Side-chain changes in a minibinder against bacterial TsaE

We start with a 94-residue minibinder that lays its third strand alongside an exposed strand of its target, the bacterial tRNA threonylcarbamoyladenosine biosynthesis protein TsaE. All the structures and binding effects here are computed predictions, and none is an experimental result.

The target sequence is: MDVTFTTDSDRQTIELGREFGRLLKPGDVVCLYGELGSGKTTFIKGIASALDIDEDEITSASFVIIAEHEGRFPLYHIDLYRVEGEDALFETGLYEYLDGDGISVVEWAERLNGDCSFEVTIEIVEGEKRRIIFKGPERVLSRLKPVDKEVL

The starting binder is: DEELLREAERALRRGDLKRFGRAAEEYVRRLAERAGRHGGSDEALEVEAEEAAAMFRARIPQVLGVRPRVADGRITMVIRARMGSQILVLSLTV

Folding the sequences together gives this model.
């Protein structure tokens, strides 16, 4: 099932991520796609907030590959931007996280060899406006609600 | 360079990833320079990389694991470390 939303600001993107995060369960793997600056980390701040994790814990640092966060469930923020090749993927230990007891969110998931529970694509439309495309189980995605336009 | 290891430890204690990365990279770089004095082969770099990994594990309590790798004359250190309530996996190449 494909569901598409438009957001007009970073705050709305965070809120949509929060609504999506409420639907996630331990063992879910969320694969994020989008170019640099599209809002992937902003969207992850939303997911984190749904798990009672402070948005400010979610950061993007050049040499961090995996960050573990503790909330209602463990959140594994994985960024494969700097990871090249199958051997490098294996050496990070990321597959232990994907098979583990938490929710994994993978940036630059094009480099991942494995199945995603959900695929989320963030496209820049113009300025701060984004198009966010969800692919995944209809049973879950049919429950995703539109974000209130009054959220800034 | 025990001071670099202490700075790396302090950086993790304070949540300063950039300072941790700089201190850890400099420590490994100095060991790689020693390997250059002994021929600079990948085998020599592997010895120094393993020594660096052992020192990270021994001297930085927040370091939970280190996997050194040498390829193409470069040392990569994959480091699993605790910083506050977070556990991070870092990749540093020298």

The binder's I87, V89 and S91 make backbone hydrogen bonds with the target's E68, I65, I66 and F63. At one end of this pairing, the binder's L17, L90 and L92 gather around F63, which sits in a target loop. At the other, binder Q86 hydrogen-bonds to target H69. Arginines from the binder's first two strands reach the target's E91 and E68. We compare each variant with the best design so far, initially this one.

The first variant is R69H/V78A/R80N. In the binder's first strand, R69 forms a salt bridge with target E91. In the second, V78 grazes E91 and R80 pairs with target E68. Predicted binding is reduced, and the model no longer places the binder with confidence. Losing positive charges that face acidic residues is a plausible cause, but we cannot separate the three mutations.

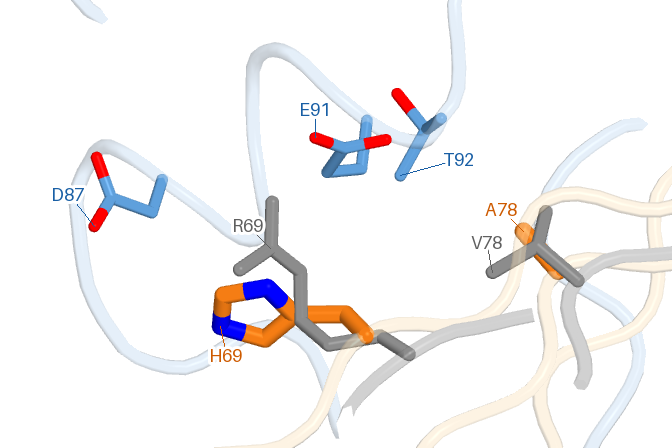
R69H and V78A are shown with the old side chains in gray, the new ones in orange, and target residues D87, E91 and T92 in blue. The close-ups each come from a single predicted structure, whose polar contacts are dashed; some don't hold up in repeat predictions, and the text doesn't count them.

Next is I87V, in the third strand, where the isoleucine rests against target E68 and shares a backbone hydrogen bond with it. Predicted binding is essentially unchanged. Valine keeps both interactions, which suggests that the extra carbon of isoleucine adds little. We stay with the starting design, since a tie does not displace the best design so far.

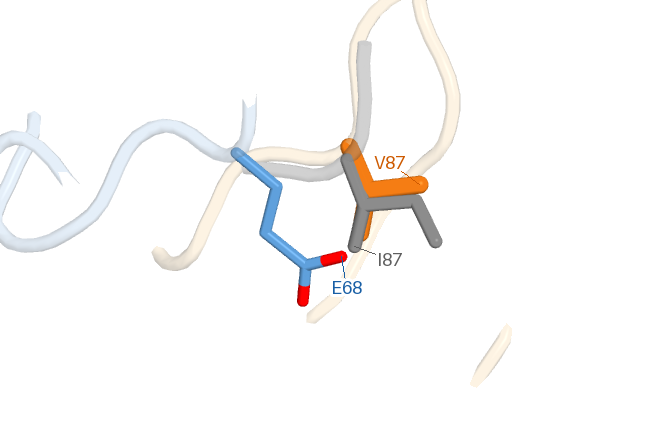
I87V is shown beside target E68.

V89L changes the middle of that strand, where valine pairs with the backbone of target I65 and I66 and leans on I66. The variant is predicted to bind about as tightly as before. Leucine keeps these contacts and reaches target T92. Elsewhere, binder S85 and Q86 pick up target E57, while Q86 loses its hydrogen bond to H69. There seems to be room for a slightly larger hydrophobic side chain, with no net benefit.

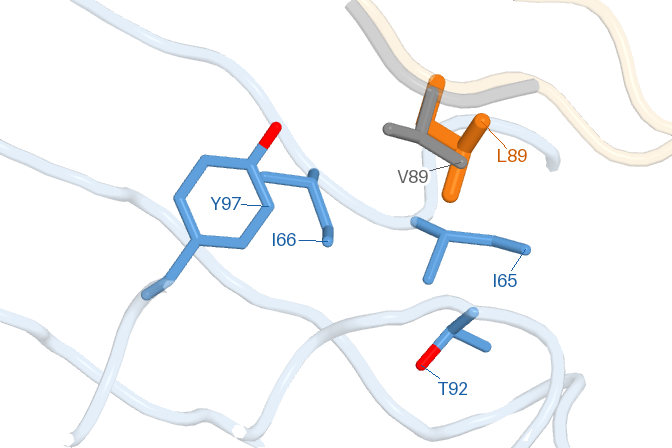
V89L is shown among target I65, I66, T92 and Y97.

One position along, L90F replaces a leucine that sits against target F63 and V64. Predicted binding stays about level. Phenylalanine touches the same residues, while binder L17 gains contact with target A61 and V64, and binder V78 with E91. Either hydrophobic side chain apparently covers this patch adequately.

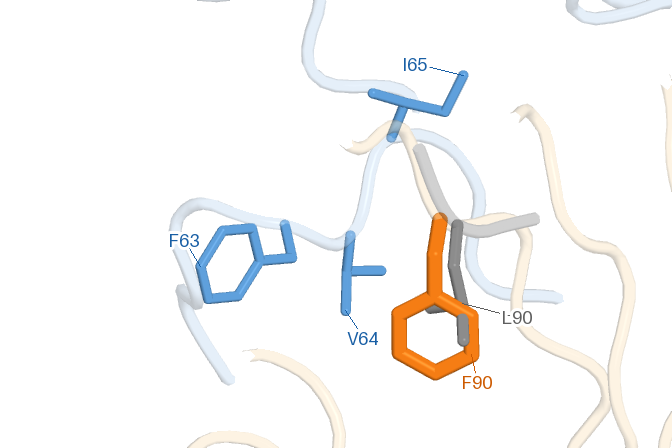
L90F is shown with target F63, V64 and I65.

S85D alters a binder loop, where the serine only brushes target E57. The model sees little difference in binding. The aspartate makes no consistent contact with the target, so its charge can probably stay clear of the glutamate.

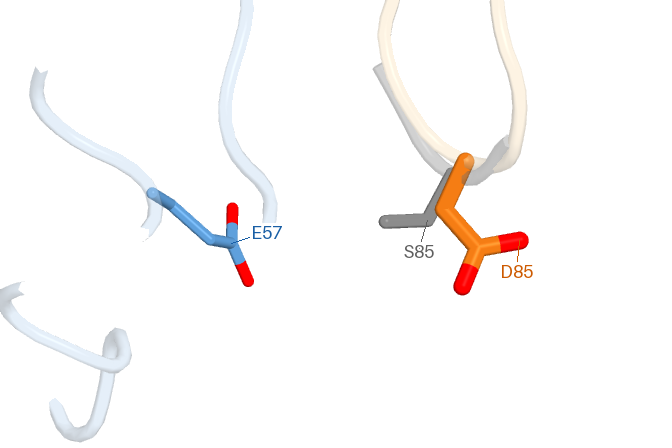
S85D is shown near target E57.

Now consider L17R/R80L/L90Y. L17, in the binder's second helix, touches target F63, R80 forms the salt bridge to E68, and L90 lies against F63 and V64. Predicted binding is about the same, but the binder sits differently on the target. R17 still meets F63, L80 now rests on target E91, and Y90 has no lasting contact. Because the arrangement shifts, this tells us little about how each mutation would do in the original one.

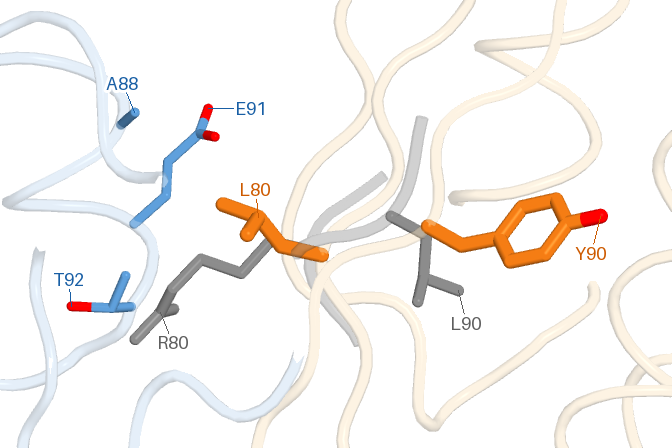
R80L and L90Y are shown with target A88, E91 and T92, with the old binder superimposed on the new placement.

Q86N shortens the third-strand glutamine that lies against target H69 and hydrogen-bonds to it. This leaves predicted binding much as it was. The asparagine only skims target E57, E68 and H69, so the hydrogen bond to H69 looks dispensable, as it did with V89L.

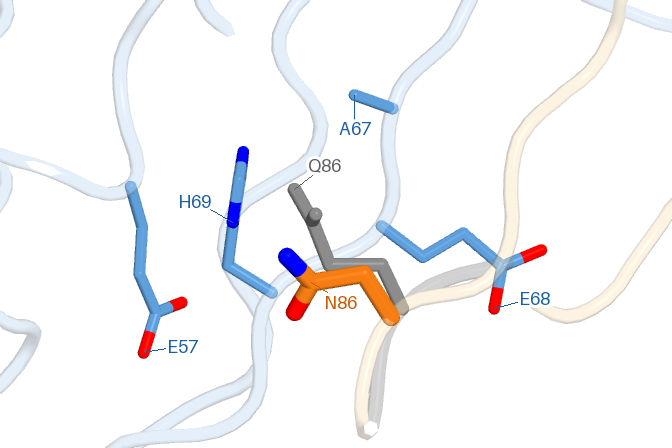
Q86N is shown with target E57, A67, E68 and H69.

In the binder's first strand, R67M replaces an arginine that hydrogen-bonds to the backbone of target E91. The mutation is predicted neither to strengthen nor to weaken binding appreciably. Methionine lies against E91 instead, and that packing may make up for the lost bond. The starting design is still the best design so far.

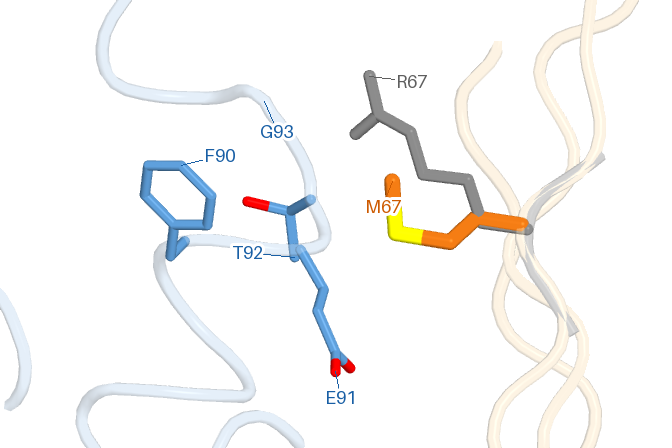
R67M is shown with the target's F90, E91, T92 and G93.

K18D reverses a charge in the binder's second helix, where the lysine makes only glancing contact with target F63. Predicted binding is much stronger. D18 hydrogen-bonds to the backbone of target S62, binder L17 settles against A61 and V64, and binder V89 gains contact with I65. A carboxylate is a good partner for an exposed backbone NH, so the aspartate probably anchors the helix to the target loop. The same L17 contacts appeared with L90F without a benefit, which points to the aspartate itself. We carry K18D forward.

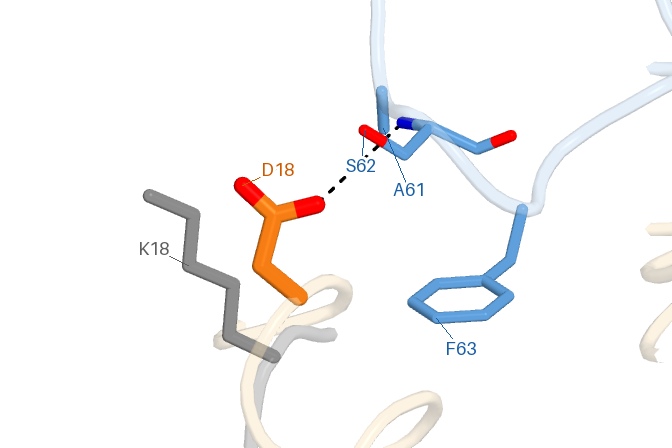
K18D is shown beside target A61, S62 and F63.

On that background, V89A trims the valine that pairs with, and rests on, target I65 and I66. This variant is predicted to bind more weakly. Alanine retains the backbone bonds and still touches both isoleucines, so the contacts alone do not explain the loss. A methyl group may simply bury less of their hydrophobic surface.

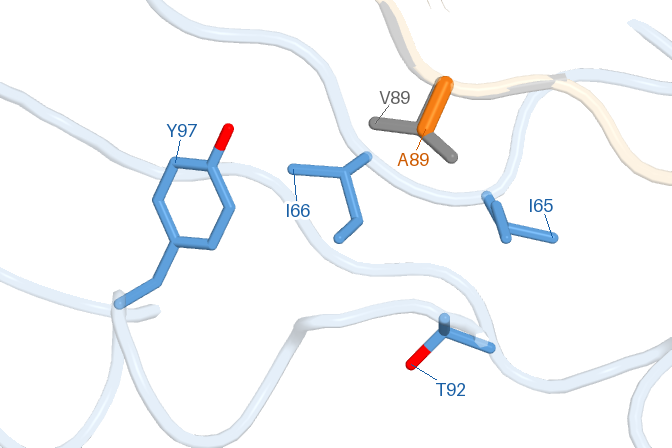
V89A is shown among target I65, I66, T92 and Y97.

L90A makes a similar cut next door, at the leucine covering target F63 and V64. Predicted binding is weaker than with K18D alone. Alanine reaches F63 but not V64, and binder V89 loses its packing against I65. With the binder seated this way, position 90 seems to need bulk to keep the strands snug.

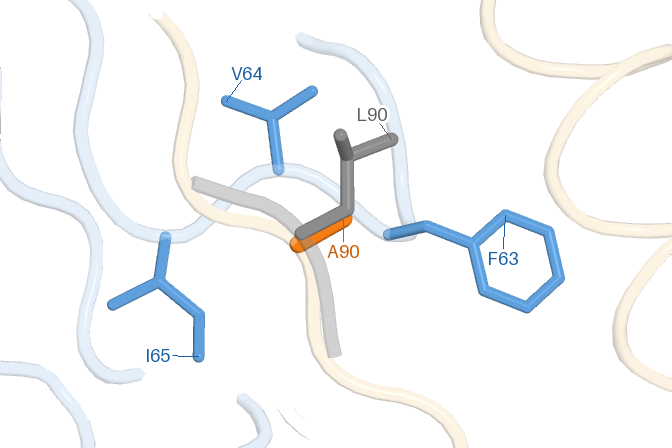
L90A is shown with target F63, V64 and I65.

Then comes L17V/Q86S/V89Y. In the best design so far, L17 touches target A61 and V64, Q86 hydrogen-bonds to H69, and V89 lies on I65 and I66. The combination is less likely to bind, by the model. Y89 keeps the valine's contacts and adds packing and a hydrogen bond with target Y97, and S86 still bonds to H69. However, V17 no longer reaches V64, and binder R69 stops packing against E91. The smaller residue at 17 or crowding by the tyrosine could be responsible, but neither is tested alone.

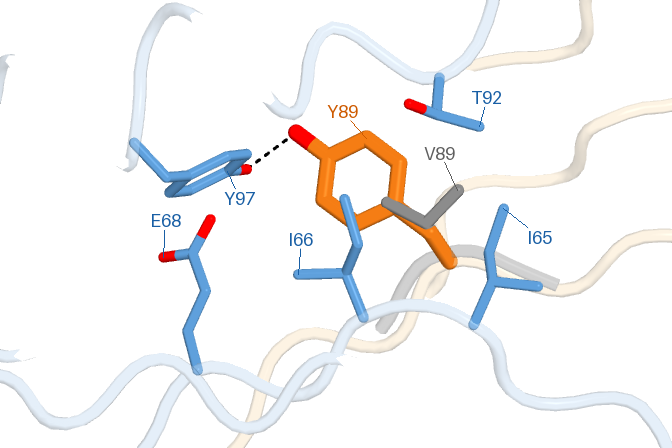
V89Y is shown with target I65, I66, E68, T92 and Y97.

V89E puts a glutamate in place of the valine on target I65 and I66. Predicted binding is sharply reduced, and the model finds no reliable placement for the binder. We therefore have no new contacts to read, but a likely explanation is the cost of burying a charge against isoleucines, with the acidic target E91 nearby.

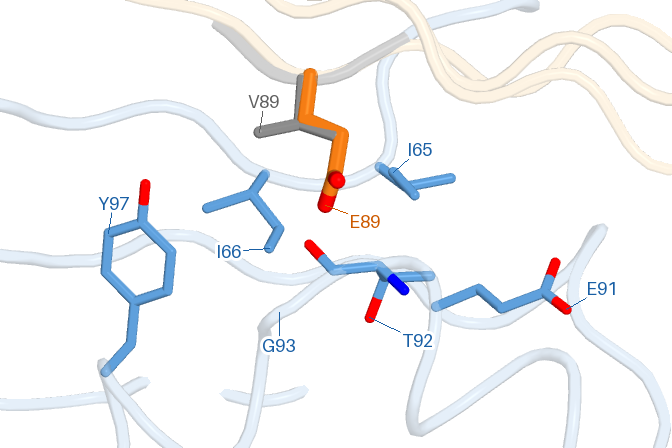
V89E is shown with target I65, I66, E91, T92, G93 and Y97, with the variant superimposed on the earlier design's placement.

Back in the second helix, G21L adds a side chain where glycine scarcely meets target F63. The mutation is predicted to weaken binding. Leucine does pack against F63, but binder L17 loses A61 and V64, and D18 loses its bond to the S62 backbone. The added bulk probably props the helix away from the target loop, so we keep the glycine.

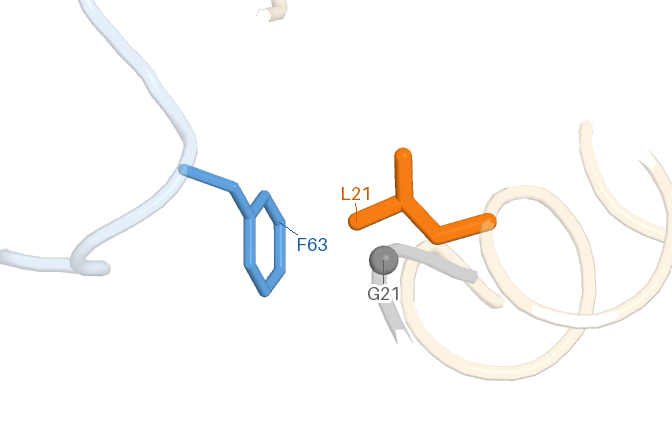
G21L is shown beside target F63.

S91L changes a third-strand serine that makes a backbone hydrogen bond with target F63 and touches I65. Here predicted binding is improved. Leucine preserves both interactions and extends to target R82 and V83. It likely fills nonpolar space that serine is too short to reach, without disturbing the strand pairing. The best design so far is now K18D/S91L.

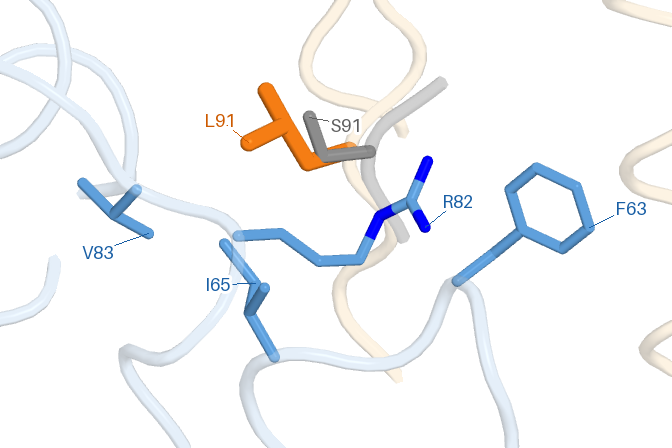
S91L is shown with target F63, I65, R82 and V83.

To this we add E25Q/I87P/L90F. E25, in the second helix, rests on target F63, I87 packs and pairs with E68, and L90 covers F63 and V64. The variant is predicted to bind more tightly, and all three mutations are kept. Each new residue retains its predecessor's contacts, including proline, which can still accept a backbone hydrogen bond through its carbonyl. Binder R80 loses its salt bridge to E68. These contacts do not account for the gain. Proline might stiffen the strand, or a neutral glutamine might suit F63 better, but no single mutation can take the credit, and L90F alone was neutral in the starting design.

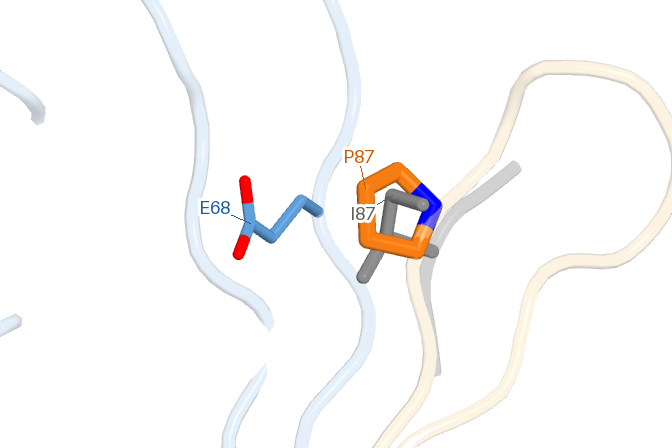
I87P is shown beside target E68.

Q86P places a proline at the neighboring position, where glutamine now hydrogen-bonds to target H69 and to the backbone of E68. Predicted binding is far weaker. P86 lies against E68 but makes neither bond. New contacts appear from binder V78 to target T92, R80 to Y97 and L88 to V64, suggesting that the interface shifts. Since Q86N gave up the H69 bond at no apparent cost, the likelier causes are the lost bond to E68 or a strand distorted by consecutive prolines.

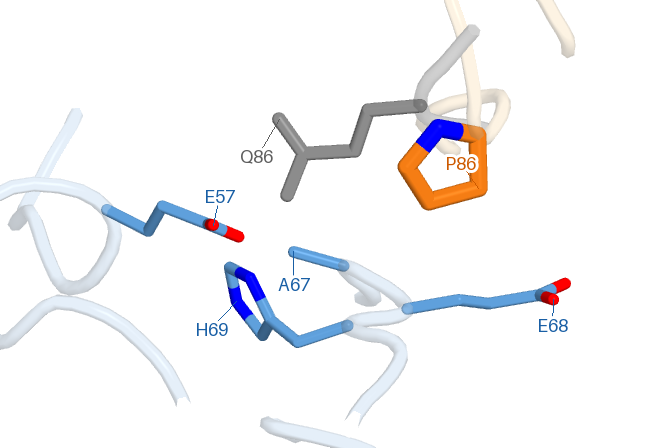
Q86P is shown with target E57, A67, E68 and H69.

The best design overall is therefore K18D/E25Q/I87P/L90F/S91L. It is predicted to bind much more tightly than the starting design, and its interface is modelled with confidence.

Its sequence is: DEELLREAERALRRGDLDRFGRAAQEYVRRLAERAGRHGGSDEALEVEAEEAAAMFRARIPQVLGVRPRVADGRITMVIRARMGSQPLVFLLTV

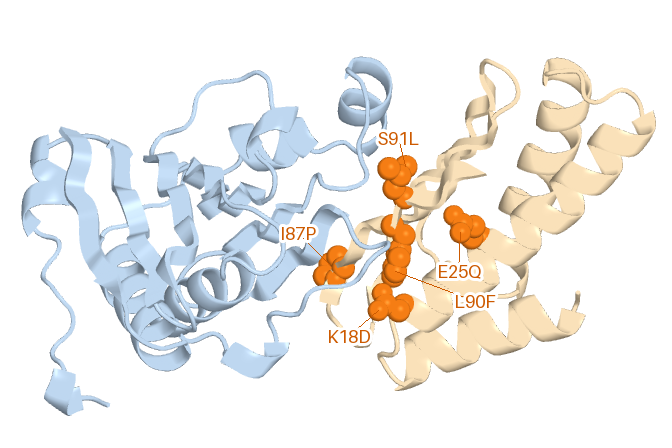
The whole final complex is shown with the target in pale blue, the binder in pale orange, and the side chains that differ from the start as orange spheres.

So what does TsaE want from a binder? The predictions favor a strand that pairs with the target backbone from F63 to E68 and covers the nonpolar residues along it. That means a medium-sized hydrophobic residue at binder position 89, valine or leucine, then leucine or phenylalanine at 90, and a leucine at 91 that reaches target R82 and V83. Beside the strand, they favor a helix held close to the target's F63 loop, with aspartate at 18 bonding to the S62 backbone, leucine at 17 and glycine leaving room at 21.

Around this core, the best design keeps binder R67 and R69 facing the acidic patch of target D87 and E91, although methionine is tolerated at 67. Positions 85 and 87 also accept the changes tried, and the best design has proline at 87 and glutamine at 25. The predictions argue against alanine at 89 or 90, bulk at 21, and changing R69, V78 and R80 together to smaller residues. Most strongly, they argue against a negative charge at 89 and a proline at 86 next to the one at 87.